Reshaping a minibinder for nucleoside-diphosphate kinase

The target is a protein from Alphaproteobacteria annotated as a nucleoside-diphosphate kinase. Its site combines strands, short helices and proline-bearing loops, with nonpolar patches bordered by charged and polar side chains.

Target sequence: MSVAFRREDDDAHKEPEYELPIPVGPNLVTERGLELIAGKEAELKAAMAQARDEEARKKLAREHRYWATQHATAQIAEAPAEGEAGIGSRVTIRRNGRTQSFRIVGHDEADPAAELLAFTAPLARAVMGAMAGELVDFGGQAESVEILSVD

Starting binder, 63 residues: MELTEYDEYMIRKAAEKYNEKEFVKAVYLQFPAPGLSEEALKEIVKKNGKDPELIIELIKKKQ

A model of the two together, with the target as the first chain:
Amino acid sequence: MSVAFRREDDDAHKEPEYELPIPVGPNLVTERGLELIAGKEAELKAAMAQARDEEARKKLAREHRYWATQHATAQIAEAPAEGEAGIGSRVTIRRNGRTQSFRIVGHDEADPAAELLAFTAPLARAVMGAMAGELVDFGGQAESVEILSVD
Amino acid sequence: MELTEYDEYMIRKAAEKYNEKEFVKAVYLQFPAPGLSEEALKEIVKKNGKDPELIIELIKKKQ
Repeated sequence: MSVAFRREDDDAHKEPEYELPIPVGPNLVTERGLELIAGKEAELKAAMAQARDEEARKKLAREHRYWATQHATAQIAEAPAEGEAGIGSRVTIRRNGRTQSFRIVGHDEADPAAELLAFTAPLARAVMGAMAGELVDFGGQAESVEILSVD
Repeated sequence: MELTEYDEYMIRKAAEKYNEKEFVKAVYLQFPAPGLSEEALKEIVKKNGKDPELIIELIKKKQ
């Protein structure tokens, strides 16, 4: 018996497999987002084929199932109307006296610290459909975000 | 705006993924926090760490 053997967690006998919540609605993606999803699925499929350890293979299979589902459900978003914020747009705003910029993308391409926001994120929802010069409500505060540009 | 279950999940994932500076940026950029500046959020995270449940509670209370 290993001295450090106690492995436990919330459930010492069986560890539940957690399914992450998936947003309700279509899996809208950019073309780049689709390439990322397809690449992740292919990468994990290859890793599963080479795995020798059954536990490693099971973890890879769980991850592969997520990406296979995302690939199967992905729908490339229609380009937004010219000048309107939509999936694929780069939006620059003024909020709380500061200028901020971000691109609206699909769930799996999102990286908020790198200014890539999922289209379902609260700020992205607030600016969806807006054009430069508009003021939009955010967080229950009227006209709290100014749209400076949409590219 | 009310936080959805997915919004809370995203805050928890951000805490796992990012360092403190990135976490503050990610949370402040995405979510409304009336009365809570980015500077105040940075200070809270510096004092308490990246505690997603604390952040979720603070956002809910400030609405």

The structures and every change in binding described here come from computer predictions, not measurements.

At the start, the binder's second helix lays Ala26, Leu29 and Gln30 against a patch that includes target Pro112, Ala113 and Leu117. Its first helix reaches target Pro21, Pro23 and Pro122, and the loop after the second helix meets target Phe138. Each mutant is built on the best design so far, called the template, and compared with it. Residues belong to the binder unless marked as the target's.

Should Glu16Lys and Pro32Ser be made, recognition of the target is predicted to improve. Position 16, on the first helix, has no lasting contact either way. In the loop, Pro32 rested on target Phe138 and Gly139, whereas Ser32 hydrogen-bonds through its backbone to target Arg95, as Phe31 previously did. Met1 now settles on target Phe138. Removing the proline ring may let the loop adjust, though the two swaps cannot be judged separately. Both enter the template.

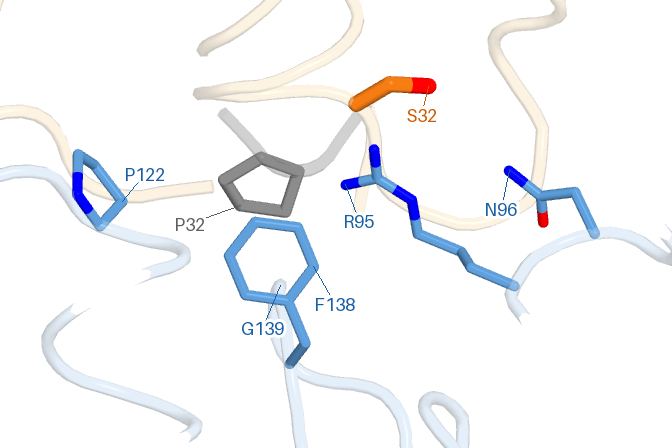
Pro32Ser near target Arg95, Phe138 and Gly139, with the old side chain gray, the new one orange and target residues blue. Only one of the repeated predictions is pictured each time, with dashes for its possible hydrogen bonds; some don't hold up in repeat predictions, and the text doesn't count them.

With Pro34Ala and Asn48Tyr in place, predicted binding falls sharply. Pro34, in the same loop, lay against target Gln141 and Ser144; here alanine finds no stable partner, and the binder shifts. Position 48, on the third helix, holds no steady contact before or after, but an indirect effect of tyrosine cannot be excluded. The template stays.

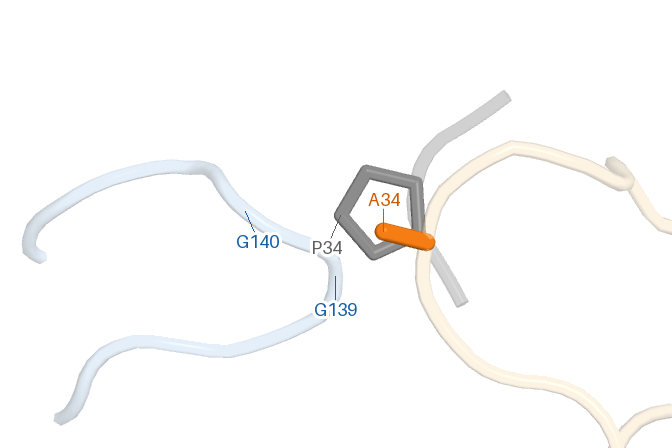
Pro34Ala near target Gly139 and Gly140, with the old binder laid onto the new pose.

Binding with Ser32Trp and Pro34Gln is expected to worsen greatly. The binder can no longer be placed reliably, so there are no new contacts to read. Tryptophan may be too bulky for the spot where serine approached target Arg95, though the loss of Pro34's packing could also matter. Neither swap is kept.

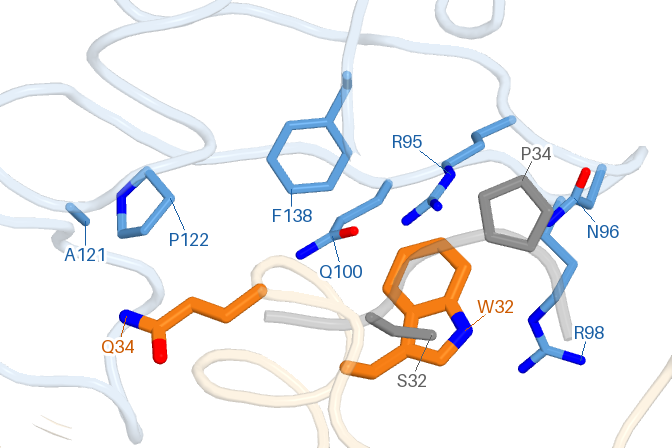
Ser32Trp and Pro34Gln near target Arg95, Asn96, Pro122 and Phe138.

Should Lys25Arg and Tyr28Ser be made in the second helix, modelled recognition will deteriorate. Arginine keeps the positive charge but loses lysine's salt bridge to target Glu115 and hydrogen bond to the backbone of target Ala113. Tyr28 engaged target Arg95, Asn96 and Gln100, while the much smaller serine only grazes that arginine. Either loss could explain the result, and both swaps are dropped.

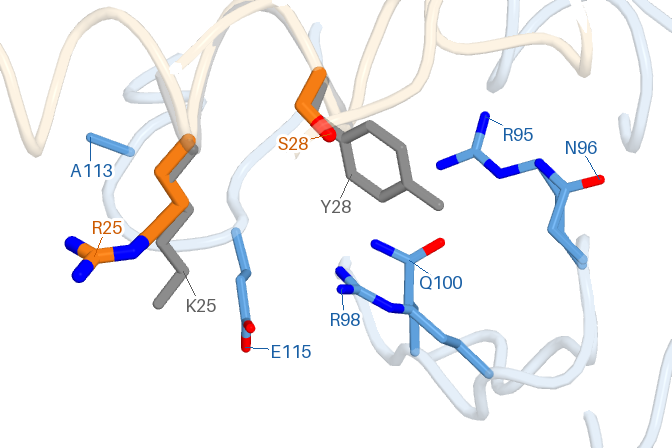
Lys25Arg and Tyr28Ser near target Arg95, Asn96, Ala113 and Glu115.

With Tyr28Asn and the loop swap Ala33Asp in place, computed binding falls. Asn28 keeps the backbone bond to target Arg95 and trades the hydrogen bond to target Asn96 for bonds to target Arg98 and Gln100. Asp33, like alanine, makes only glancing contact. Meanwhile Gln30 loses its backbone pairing with target Leu123. New hydrogen bonds need not add up to a better interface, and the template is unchanged.

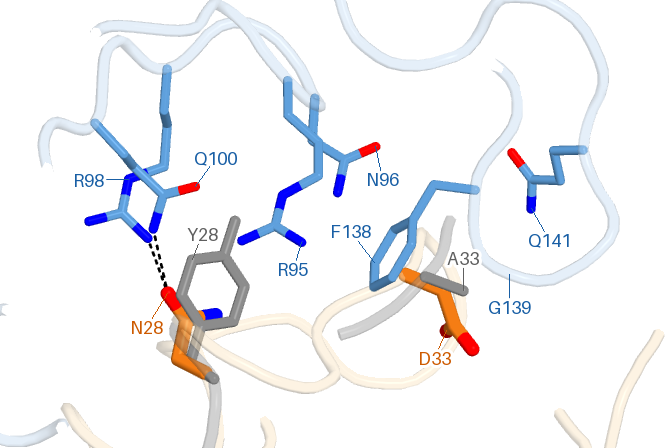
Tyr28Asn and Ala33Asp near target Arg95, Asn96, Arg98 and Gln100.

Predicted binding with Glu22Met and Leu29Gln, both on the second helix, worsens greatly. Leu29 nestled among target Phe102, Leu117 and Leu123. Glutamine retains only target Leu117 from that group and hydrogen-bonds to target Glu115 as the binder moves. Met22 adds contact with target Pro112, so the likelier culprit is a polar amide in a greasy hollow. The pair is discarded.

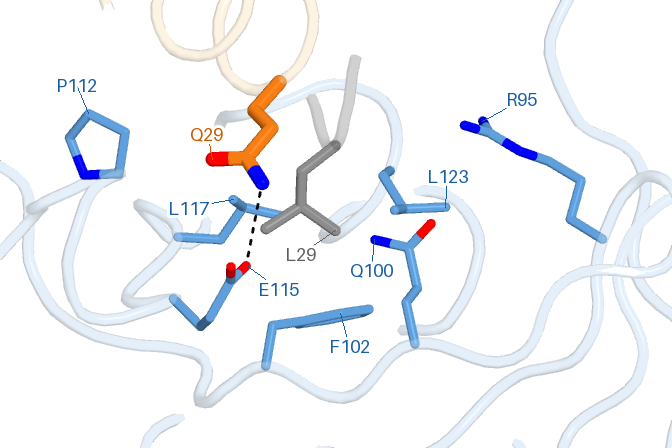
Leu29Gln among target Phe102, Glu115, Leu117 and Leu123.

Should Ser32Asn and Ala33Pro be made, recognition is expected to deteriorate. Asn32 leans on target Phe138 and lacks serine's backbone bond to target Arg95, while Pro33 has no steady partner here. The binder shifts, and Tyr6 loses a hydrogen bond to target His107, showing how loop swaps can be felt in another helix. The template stands.

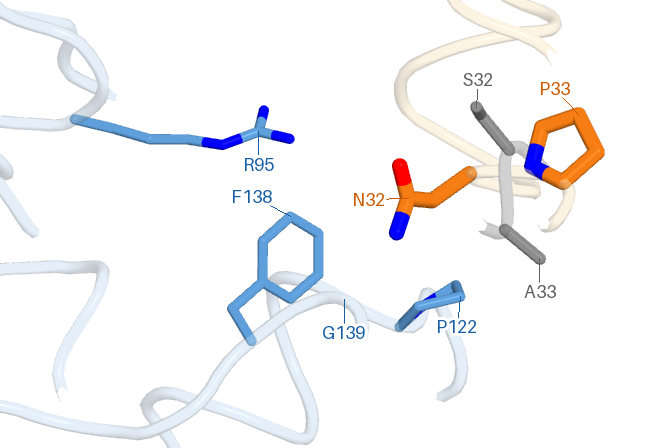
Ser32Asn and Ala33Pro near target Arg95 and Phe138, with the old binder laid onto the new pose.

With Pro34Tyr and Gln63His in place, modelled binding falls steeply. Tyr34 leaves target Gln141 and Ser144 and merely brushes target Pro122. At the chain's end, His63 loses the backbone bond that glutamine made to target Gln141. Both positions thus release the same target residue, which may explain why the binder changes position. Neither swap carries forward.

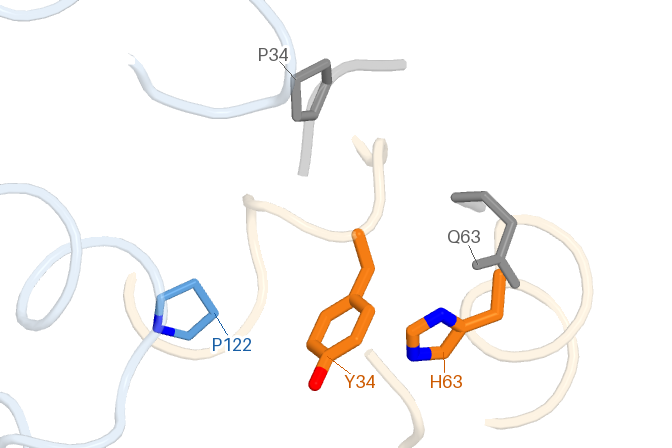
Pro34Tyr and Gln63His with target Pro122, the old binder overlaid on the new pose.

Binding with Ser32Asn and Pro34Glu is predicted to worsen. Asn32 again lacks the bond to target Arg95, and Glu34 offers nothing in place of proline's packing. As the binder moves, Met1 leaves target Phe138 and Tyr6 leaves target His107. The template is retained.

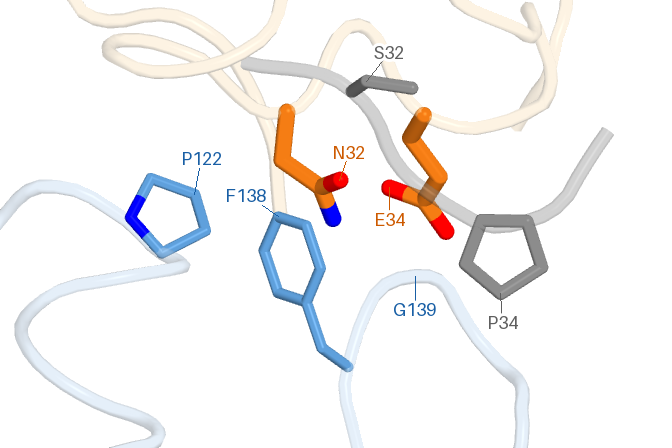
Ser32Asn and Pro34Glu near target Pro122 and Phe138, the old binder overlaid on the new pose.

Should Lys13His and Ala26Thr be made, computed recognition will deteriorate. Position 13, on the first helix, has no lasting contact with either side chain. Ala26 fitted against target Pro112 and Ala113, but threonine keeps only the proline, and Leu29 loses target Phe102. A branched side chain may wedge this close-fitting stretch apart. Both swaps are set aside.

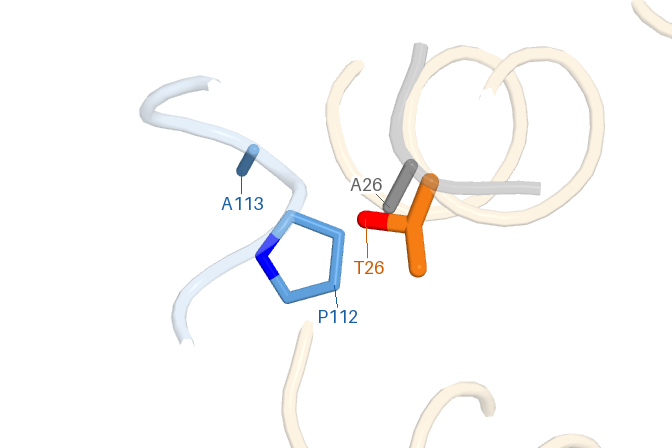
Ala26Thr beside target Pro112 and Ala113.

With Ser32Asp and Pro34Glu in place, predicted binding falls sharply. The binder shifts, the loop's links to target Arg95, Gln141 and Ser144 giving way to faint touches on target Pro122 and Gly140. This mutant differs from the earlier Asn32 and Glu34 combination only at position 32, suggesting that a second negative charge without a partner adds to the cost. It is not kept.

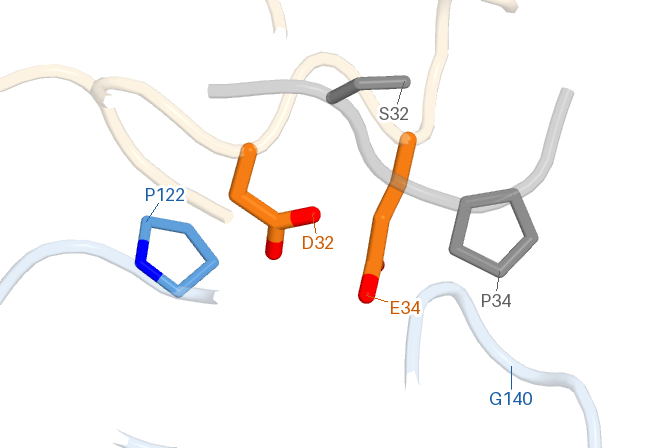
Ser32Asp and Pro34Glu near target Pro122 and Gly140, the old binder overlaid on the new pose.

Modelled binding with Lys13His and Pro34Thr worsens greatly. His13 again has no steady contact, and Thr34 fails to take over the packing on target Gln141 and Ser144. In the altered pose, Tyr6 and Lys25 lose their hydrogen bonds to target His107 and Ala113. The loop swap is the more direct suspect, though it is not tested alone. The template remains.

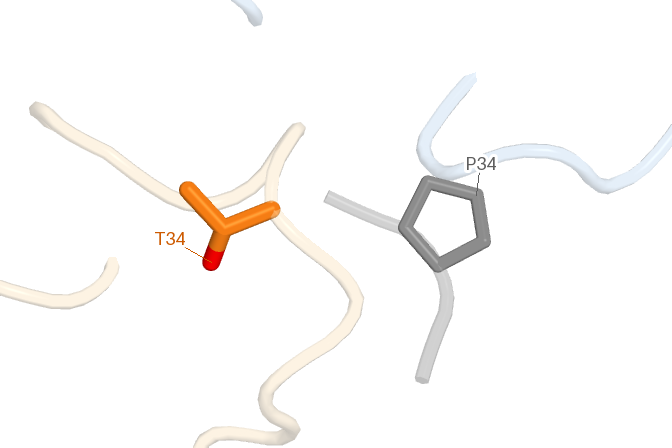
Pro34Thr, with the old binder laid onto the new pose and no target residue close enough to draw.

Should Lys17Arg and Ala26Leu be made, recognition is predicted to deteriorate severely. No dependable bound arrangement emerges, so the fate of the salt bridge from Lys17, on the first helix, to target Asp111 is unknown. Taken with the threonine mutant, the result suggests little spare room between position 26 and target Pro112 and Ala113. Neither swap stays.

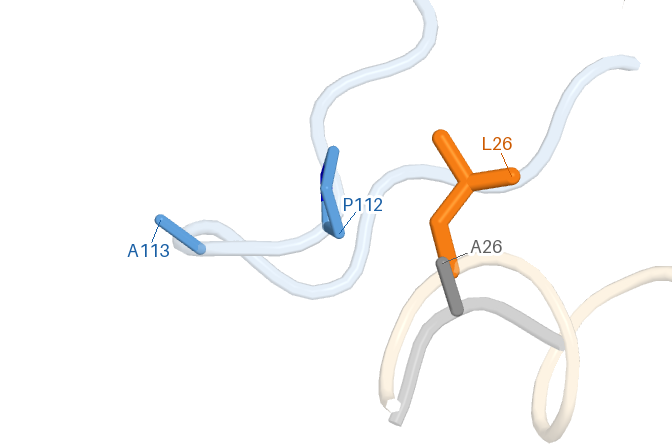
Ala26Leu beside target Pro112 and Ala113.

With Met10Glu and Pro34Ala in place, predicted binding rises. Ala34 replaces proline's packing with a backbone hydrogen bond to target Gln141, and Leu29 gains target Pro112, although Lys17 loses its salt bridge and Lys25 some packing. Position 10, on the first helix, only skims target His107 before and after. Pro34Ala fared very differently alongside Asn48Tyr, so the accompanying swap matters, for reasons the contacts do not reveal. Glu10 and Ala34 join the template.

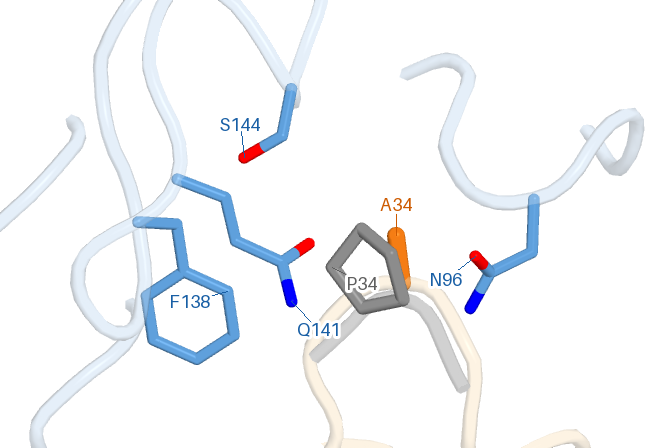
Pro34Ala near target Asn96, Phe138, Gln141 and Ser144.

Binding with Tyr18Leu and Ser32Trp is expected to worsen greatly. The binder's placement becomes uncertain, as it did with the earlier Trp32 mutant. Tyr18, between the first two helices, rested on target Ala113 and hydrogen-bonded to target Asp111, a bond that leucine's side chain cannot make. Either swap could be responsible, and both are dropped.

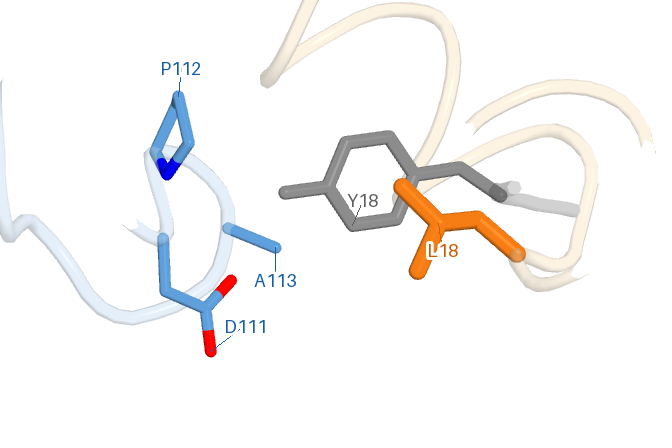
Tyr18Leu near target Asp111, Pro112 and Ala113.

Should Ser32Ala and Ala34Gly be made, modelled recognition will deteriorate severely. Again there is no trustworthy pose. The old residues bonded to target Arg95 and Gln141 through backbone atoms, which the new ones also possess. Side chains influence backbone shape, however, and glycine's flexibility or the loss of serine's hydroxyl might unsettle the loop. The template is unchanged.

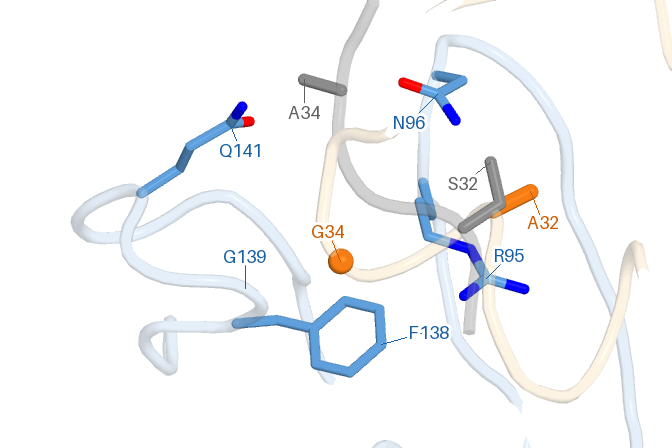
Ser32Ala and Ala34Gly near target Arg95 and Gln141, with the mutant laid onto the template's pose.

With Ala34Ser and Glu39Gln in place, computed binding falls steeply. Ser34 loses the backbone bond to target Gln141. On the third helix, Gln39 gives up glutamate's faint contact with target Arg98, and perhaps some charge attraction. The binder shifts, gaining contacts around target Pro21 but pulling Met1 off target Pro122, Phe138 and Gly139. This mutant is set aside.

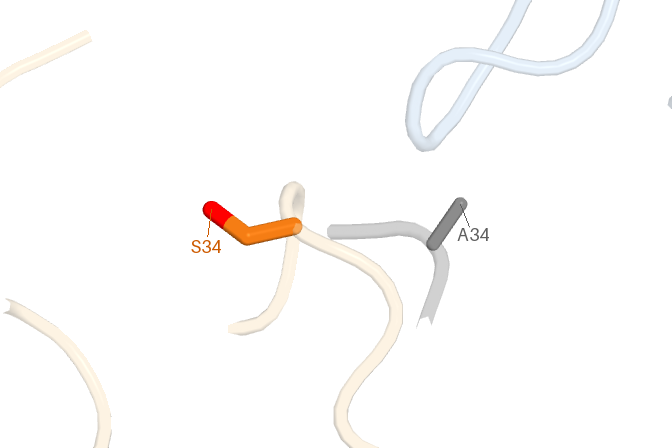
Ala34Ser, with the old binder laid onto the new pose and no target residue near enough to show.

Predicted binding with Lys17Ala and Ala34Leu worsens greatly. Ala17 loses what had become a marginal contact with target Ala110 and Asp111. Leu34 presses against target Gln141 without alanine's backbone bond, and Leu29 loses target Pro112. Packing may be a poor substitute for that bond, though these modest changes do not fully explain so large a drop. The template stays.

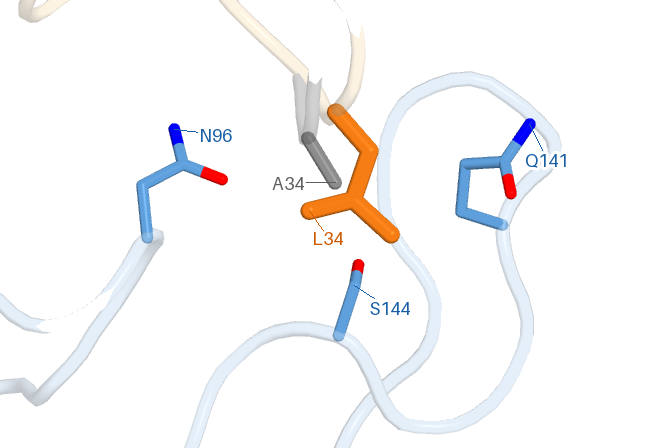
Ala34Leu near target Asn96, Gln141 and Ser144.

Should Ala33Pro and Lys62Tyr be made, recognition is predicted to improve. Ala33 rested on target Phe138; now the backbones of Pro33 and Gly35 hydrogen-bond to target Asn96, and Gln30 gains target Ala121. Position 62, near the chain's end, has no steady contact either way, though it may contribute indirectly. Proline may stiffen a useful loop shape when flanked by Ser32 and Ala34, unlike its earlier setting between Asn32 and Pro34. Both swaps are kept.

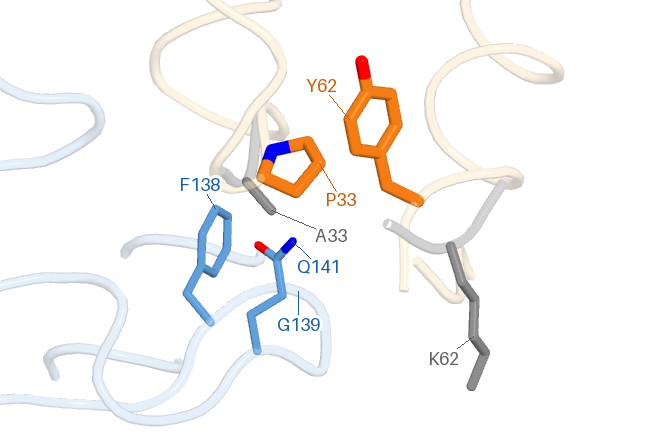
Ala33Pro and Lys62Tyr with target Phe138, Gly139 and Gln141.

This last template is the best design overall, carrying Met10Glu, Glu16Lys, Pro32Ser, Ala33Pro, Pro34Ala and Lys62Tyr. Its predicted binding is far better than that of the starting binder, and its interface is modelled with confidence.

Final sequence: MELTEYDEYEIRKAAKKYNEKEFVKAVYLQFSPAGLSEEALKEIVKKNGKDPELIIELIKKYQ

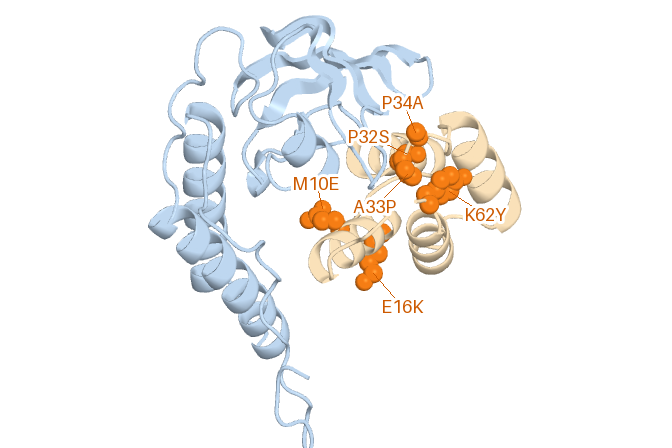
The final complex, with the target pale blue, the binder pale orange and side chains that differ from the start as orange spheres.

Against this target, the predictions favor a closely fitted second helix: small Ala26 against target Pro112 and Ala113, hydrophobic Leu29 beside target Phe102 and Leu117, and aromatic Tyr28 reaching target Arg95, Asn96 and Gln100. Lys25 and Gln30 add hydrogen bonds to the target's backbone. Around this core, Met1 covers target Pro122 and Phe138, Tyr6 and Tyr18 bond to target His107 and Asp111, and Glu38 pairs with target Arg98.

They also favor a loop of Ser32, Pro33, Ala34 and Gly35 that presents its backbone to target Arg95, Asn96 and Gln141. It is best treated as a unit, since the same swap can fare differently in different company. Because swaps came in pairs, lessons about single positions remain inferences, but the predictions argue against bulk at 26, a small polar residue at 28, polarity at 29, large or acidic side chains at 32 and 34, and changes that cost the loop its backbone hydrogen bonds.